Client: The target is an FeS cluster biogenesis domain-containing protein from Chloroflexota. Its site mixes greasy side chains, which favor burial, with acidic ones, which need water or polar partners. How does an antibody Fv accommodate both?

Target: MKISDKAKQELLKIRTDRLKDPTKTLKIVTFPLWQGEGDFGIVIQEKFDTDVIIKDENGSELLSVDAHISETVEKAALDFIVVNNMPSFKIDIY

Starting design: VH: QVQLQESGPGLVKPSETLSLTCTVSGFSSSRYTDHWVRQAPGKGLEWLGVIKNDTNPKYNTPFTSRLTISVDTSKNQFSLKLSSVTAADTAVYYCARFDSRNDFHWGQGTLVTVSS VL: EIVLTQSPDFQSVTPKEKVTITCRASQSVHLVLHWYQQKPDQSPKLLIKHTSASDSGIPSRFSGSGSGTDFTLTINSLEAEDAATYYCQQISKFTVTFGQGTKLEIK

Computed backbone of the complex, before any changes:
């Protein structure tokens, strides 16, 4: 997965500010757990030992992915954009 | 450990509203979605729709005009209302909860018969 | 919407035989494909999740395979208790879809 610098910064900020429960992490999810725009979303959810971990260049965790969707997510790009003053993550699959 | 139980009338008259409630116990996941599935006698499984917490529900296309799914998080319950029923709506109705492990936890099912 | 078509609809089988059930999707399934067993008057029971992973406590005679549009449930050496209806399930954007079912009976 290609992650923009803006997206990395926002993920790390969310992890610091909102991720208080050590049993949980930021995860990429699909329907039905994701019901927003696009096929994928990022939510705070339970950790599993089978999760695939996406890290930054320093080895810090950015995101977790269920092992069964990791190949699809590997081909994706993640950005953080502002449209009409509404900041959001955007995930594009190639 | 997780248990789902459907409740509601087993007999509904044509043109009236079918109403069911699912009560959930023993569940510990913080992120889940609540679903209704039905099975007409001798037929296959048919997904009706989903709701996540107090968000807008998503319905299977044939049911968008007749189906309402709602939640009562204080009672750990979710409900189904299907309006304008006909004999074609006679089925076993299952409630189910989809959890963060990508698996459904099913209720026992309840038969609802639509008859005069 | 993805349509799942199972084959066969019905099969009468002898114990100890190998049984193969197929599930064909109208579009590629790359997220979730599960297999369920349903016995009369019971709720569905998960057998195989994510195409090939057996659920906890499922006998080793059950296996799943496939990718893309073509998926298979295999029962190696059928037991009498395996008489049931079998469903494939997919989960995709805004829908959960089941195959029409395959009923297995013992001769």
């Amino acid at each position: 997965m290609k992650i923009s610098d803006k997206a990395k910064q926002e993920l790390l900020k969310i992890r610091t500010d909102r991720l208080k429960d050590p049993t949980k992490t930021l995860k990429i999810v699909t329907f039905p757990l994701w019901q927003g725009e696009g096929d994928f979303g990022i939510v705070i959810q339970e950790k599993f030992d089978t999760d695939v971990i996406i890290k930054d260049e320093n080895g810090s965790e950015l995101l977790s992915v269920d092992a069964h969707i990791s190949e699809t997510v590997e081909k994706a790009a993640l950005d953080f954009i502002v449209v009409n003053n509404m900041p959001s993550f955007k995930i594009d699959i190639y | 450990q997780v248990q789902l139980q459907e409740s509601g009338p087993g007999l509904v008259k044509p043109s009236e509203t079918l109403s069911l409630t699912c009560t959930v116990s023993g569940f510990s996941s913080s992120r889940y979605t609540d679903h209704w599935v039905r099975q007409a006698p001798g037929k296959g499984l048919e997904w009706l729709g989903v709701i996540k917490n107090d968000t807008n529900p998503k319905y299977n296309t044939p049911f968008t005009s007749r189906l309402t799914i709602s939640v009562d998080t204080s009672k750990n319950q979710f409900s189904l209302k299907l309006s304008s029923v006909t004999a074609a709506d006679t089925a076993v109705y299952y409630c189910a909860r989809f959890d963060s492990r990508n698996d459904f936890h099913w209720g026992q099912g309840t038969l609802v018969t639509v008859s005069s | 919407e993805i349509v799942l078509t199972q084959s066969p609809d019905f099969q009468s089988v002898t114990p100890k035989e190998k049984v193969t059930i197929t599930c064909r999707a109208s579009q590629s399934v790359h997220l979730v494909l599960h297999w369920y067993q349903q016995k009369p008057d019971q709720s569905p029971k998960l057998l195989i999740k994510h195409t090939s992973a057996s659920d906890s406590g499922i006998p080793s005679r059950f296996s799943g395979s496939g990718s893309g549009t073509d998926f298979t449930l295999t029962i190696n050496s059928l037991e009498a208790e395996d008489a049931a209806t079998y469903y494939c399930q997919q989960i995709s954007k805004f829908t959960v879809t089941f195959g029409q079912g395959t009923k297995l009976e013992i001769k």

Consultant: We can compare each mutant with the incumbent, the best design so far. All structures and outcomes here are computed, with no experimental check. HC and LC mark the binder's heavy and light chains, numbered sequentially along each.

Client: LC Ser92 only grazes target Phe31. What comes of changing serine 92 to tyrosine?

Consultant: A large predicted loss. The mutant has no reliable placement on the target, so contacts cannot explain it.

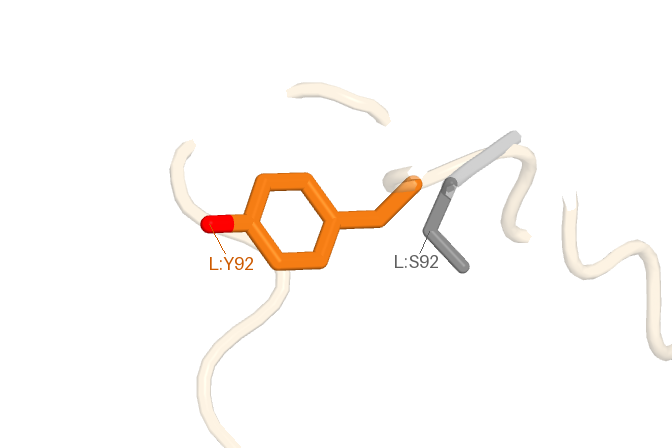
LC serine 92 to tyrosine, overlaid on the incumbent's pose, with the old side chain gray, the new one orange, and no target residue (blue in other close-ups) near enough to draw. In every panel, a dashed line is a polar contact in that particular model; only those that persist from model to model count as bonds in the text.

Client: HC Arg31 lies against target Leu33, Val43 and Gln45 and hydrogen-bonds to the Ile44 backbone. What about arginine 31 to phenylalanine?

Consultant: Predicted affinity is higher, and this becomes the incumbent. The ring gives up the hydrogen bond, keeps the packing and adds target Val29. This largely nonpolar patch probably suits an aromatic ring better than a charge.

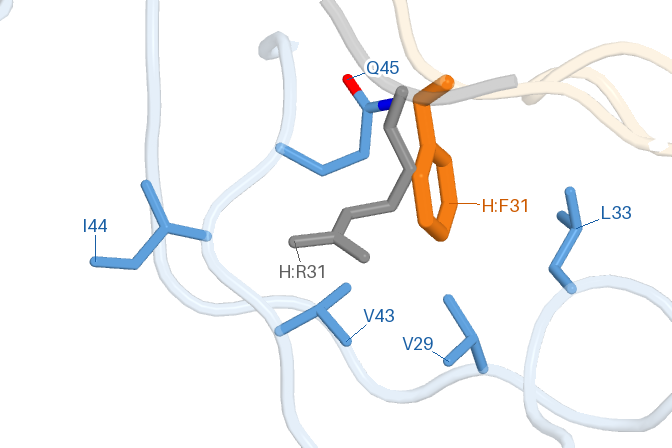
HC arginine 31 to phenylalanine, with target Val29, Leu33, Val43, Ile44 and Gln45.

Client: HC Arg101 rests on target Phe48. How does arginine 101 to asparagine fare?

Consultant: It is predicted to be very damaging, leaving no dependable pose. Asparagine may be too short to cover the ring.

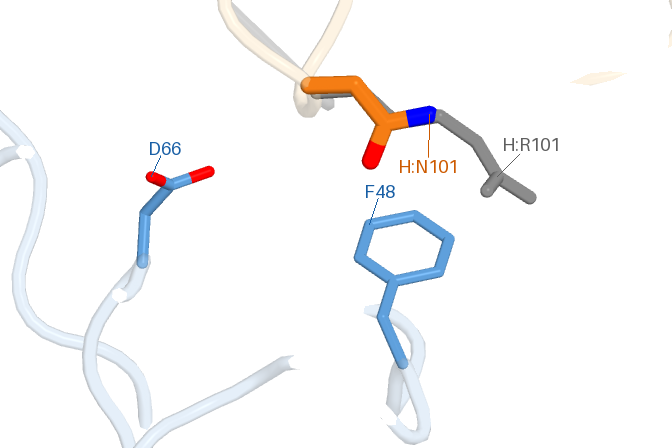
HC arginine 101 to asparagine, overlaid on the incumbent's pose, with target Phe48 and Asp66.

Client: HC Tyr32 just brushes target Leu33. And tyrosine 32 to aspartate?

Consultant: Predicted affinity is much lower. Aspartate makes no consistent target contact. Losing so slight a touch explains little; perhaps the ring supports its own loop, or the acidic site disfavors another negative charge.

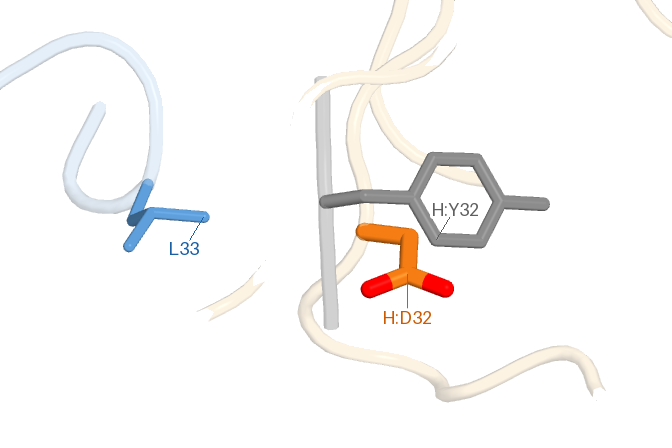
HC tyrosine 32 to aspartate, with target Leu33.

Client: HC Thr33 sits against target Pro32 and Leu33. What does threonine 33 to tyrosine do?

Consultant: The mutant is far inferior by the score, and its placement is uncertain. The ring probably needs more room than this spot offers.

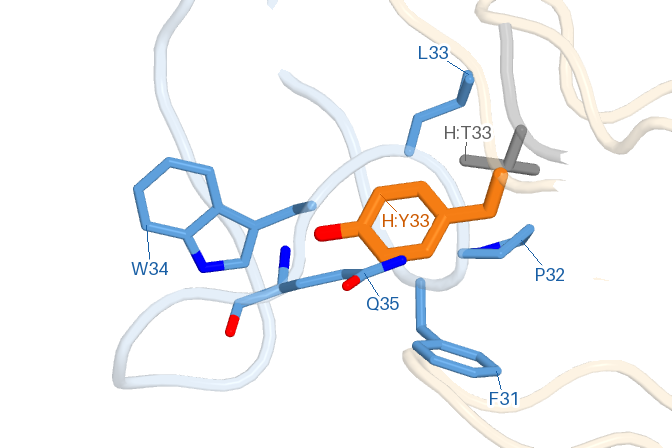
HC threonine 33 to tyrosine, overlaid on the incumbent's pose, with target Phe31 through Gln35.

Client: What about HC arginine 101 to methionine, at the contact with target Phe48?

Consultant: A large predicted loss, with no trustworthy pose. A long, greasy side chain apparently cannot replace arginine, suggesting that its charge or flat guanidinium group matters.

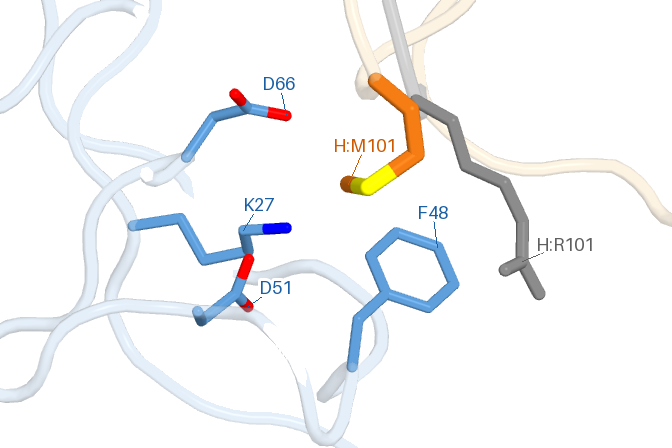
HC arginine 101 to methionine, overlaid on the incumbent's pose, with target Lys27, Phe48, Asp51 and Asp66.

Client: LC Lys49, in the framework, has no stable target contact. How about lysine 49 to threonine?

Consultant: That is predicted to be harmful. Threonine grazes target His68, HC Arg101 gains a backbone hydrogen bond with that histidine, and LC His50 meets target Ile69. These additions do not explain the loss; removing positive charge near an acidic surface might.

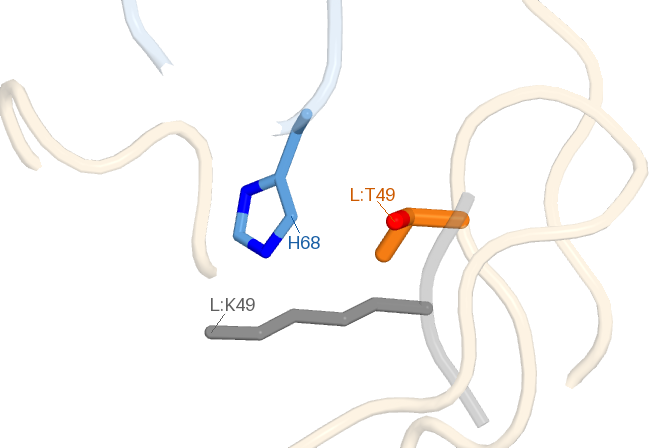
LC lysine 49 to threonine, with target His68.

Client: And HC arginine 101 to serine, where arginine leans on target Phe48?

Consultant: Predicted affinity is far lower, and no convincing pose emerges. Serine, asparagine and methionine all lack the guanidinium group, which may be their shared shortcoming.

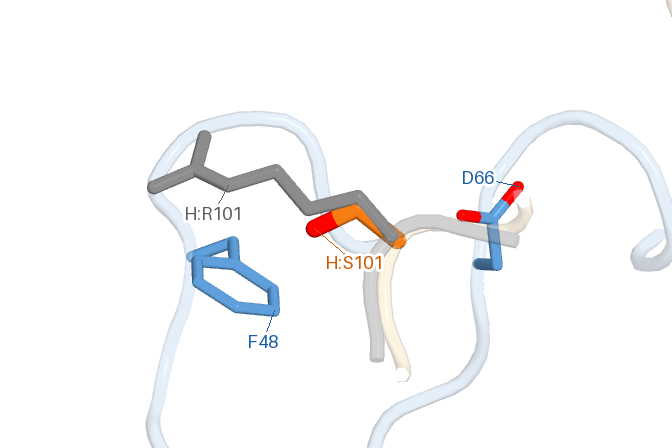
HC arginine 101 to serine, overlaid on the incumbent's pose, with target Phe48 and Asp66.

Client: LC Ile91 presses against target Phe31. What follows from isoleucine 91 to valine?

Consultant: A predicted loss. Valine touches both target Phe31 and Pro32, so the contacts offer no clear cause. With one carbon fewer, it may fill the space less snugly.

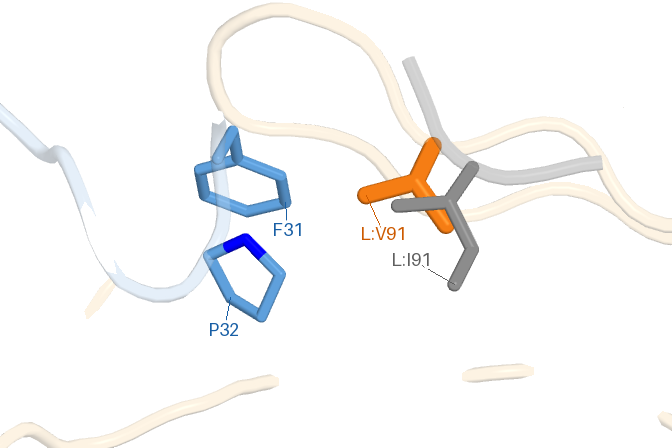
LC isoleucine 91 to valine, with target Phe31 and Pro32.

Client: LC Phe94 contacts target Phe31 and Gln35. What about phenylalanine 94 to proline?

Consultant: The change is predicted to be advantageous and joins HC Phe31 in the incumbent. Proline only skims target Phe31, but LC Lys93 now lies against that ring. Proline restricts the backbone and may shape this loop favorably.

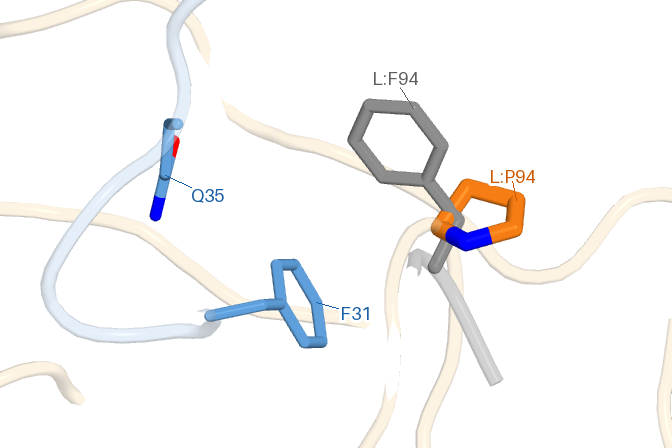
LC phenylalanine 94 to proline, with target Phe31 and Gln35.

Client: HC Ser100 touches target Gln45 and Phe48 and hydrogen-bonds to Glu46. How does serine 100 to tyrosine compare?

Consultant: It is far inferior by the score. Tyrosine keeps the packing but loses the hydrogen bond. HC Phe31 trades target Lys24, Ile44 and Glu46 for Leu33, while HC Asn102 gains packing and a hydrogen bond with target His68. The added bulk seems to disturb neighboring contacts.

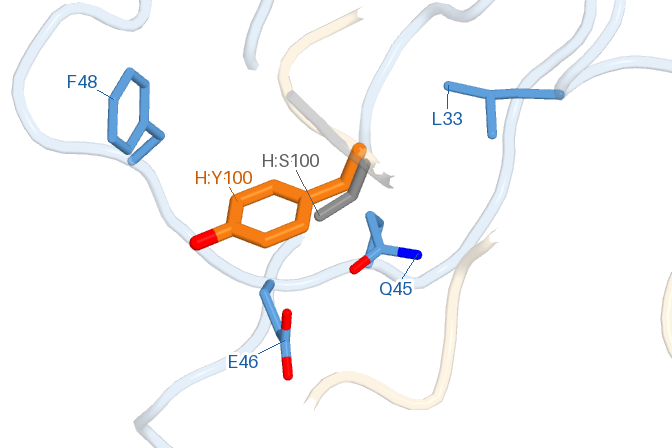
HC serine 100 to tyrosine, with target Leu33, Gln45, Glu46 and Phe48.

Client: HC Phe98 covers target Pro32 and Leu33. And phenylalanine 98 to tyrosine?

Consultant: It is predicted to be harmless, with no real gain, so the incumbent stays. The contacts persist, suggesting that the ring does the work and the hydroxyl adds little.

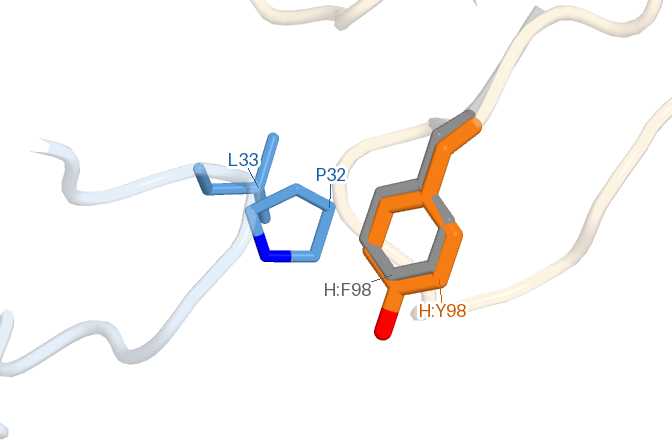
HC phenylalanine 98 to tyrosine, with target Pro32 and Leu33.

Client: LC Ser92 still only grazes target Phe31. What does serine 92 to tryptophan do?

Consultant: It brings a predicted gain and enters the incumbent. Tryptophan reaches target Asp39, Phe40 and Ile93, and the pose shifts. HC Phe31 returns to target Val29, Leu33 and Val43, leaving Lys24 and Ile44, and HC Ser29 loses a hydrogen bond to target Glu46. Bulk alone cannot be the reason, given tyrosine's result. The broader indole may fit better, or it may depend on HC Phe31 and LC Pro94, which the tyrosine mutant lacks.

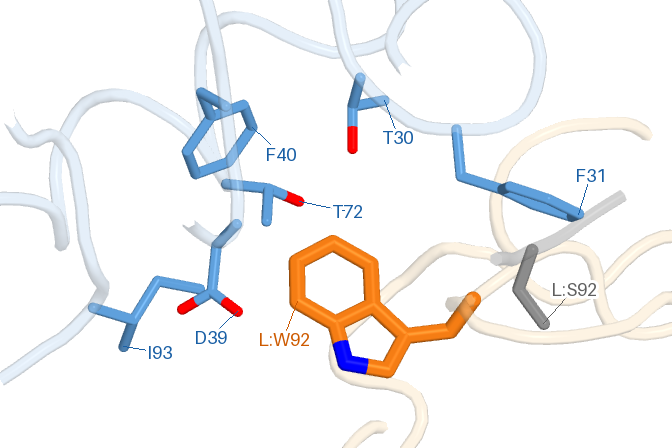
LC serine 92 to tryptophan, with target Thr30, Phe31, Asp39, Phe40, Thr72 and Ile93.

Client: HC Asn102 hydrogen-bonds to target Asp66. What about asparagine 102 to histidine?

Consultant: Predicted affinity is lower. Histidine touches target Leu33 and Asp66 without that bond, and HC Phe31 loses target Val43. Packing is probably a poor substitute for a hydrogen bond to a carboxylate.

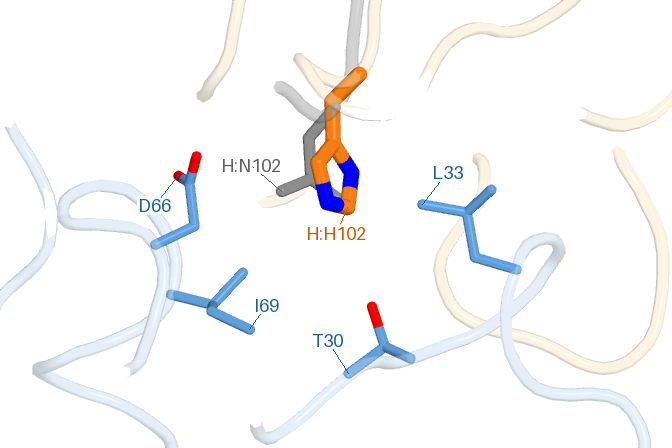
HC asparagine 102 to histidine, with target Thr30, Leu33, Asp66 and Ile69.

Client: HC Ser100 now contacts only target Phe48. And serine 100 to glycine?

Consultant: It is predicted to be tolerated, about level with the incumbent, which stays. Glycine lightly brushes target Leu33 and Phe48. In this pose, smallness may matter more than the hydroxyl.

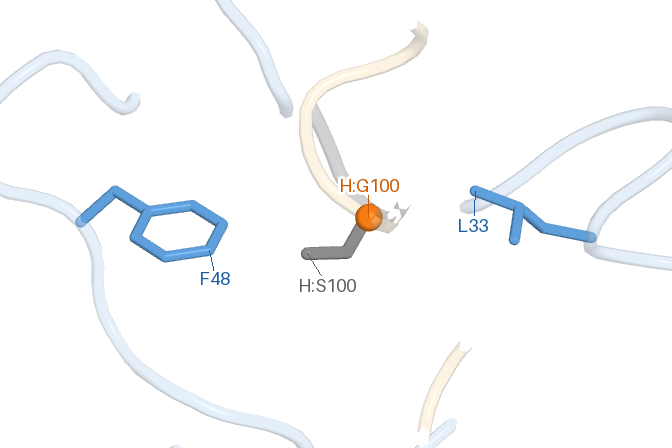
HC serine 100 to glycine, with target Leu33 and Phe48.

Client: Which design is best overall?

Consultant: The one combining HC arginine 31 to phenylalanine, LC phenylalanine 94 to proline and LC serine 92 to tryptophan. Its predicted affinity is far higher than the starting design's, and its interface is modelled with confidence.

Final design: VH: QVQLQESGPGLVKPSETLSLTCTVSGFSSSFYTDHWVRQAPGKGLEWLGVIKNDTNPKYNTPFTSRLTISVDTSKNQFSLKLSSVTAADTAVYYCARFDSRNDFHWGQGTLVTVSS VL: EIVLTQSPDFQSVTPKEKVTITCRASQSVHLVLHWYQQKPDQSPKLLIKHTSASDSGIPSRFSGSGSGTDFTLTINSLEAEDAATYYCQQIWKPTVTFGQGTKLEIK

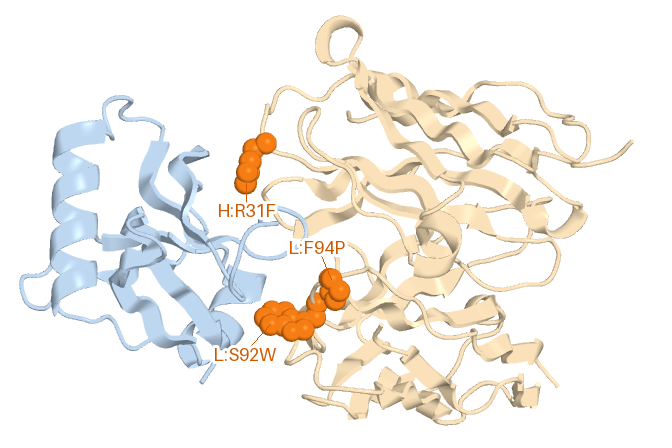
The final complex, with the target pale blue, the binder pale orange and side chains that differ from the start as orange spheres.

Client: So what does this target want from a binder?

Consultant: The predictions favor aromatic rings on two largely nonpolar patches: HC Phe31 on target Val29, Leu33 and Val43, and LC Trp92 on target Phe40 and Ile93. The target's Phe31 to Leu33 loop takes hydrophobic cover from LC Ile91 and from phenylalanine or tyrosine at HC 98, with proline favored at LC 94. Target Phe48 prefers arginine at HC 101. The acids have polar partners: HC Asn102 hydrogen-bonds to target Asp66, and LC Lys93, which no mutant tests, forms a salt bridge with target Asp39.

The predictions argue against bulky tyrosine at HC 33 or 100, aspartate at HC 32, histidine at HC 102, shortening LC Ile91, and giving up HC Arg101 or LC Lys49. Tyrosine at LC 92 is also disfavored, at least in the starting design.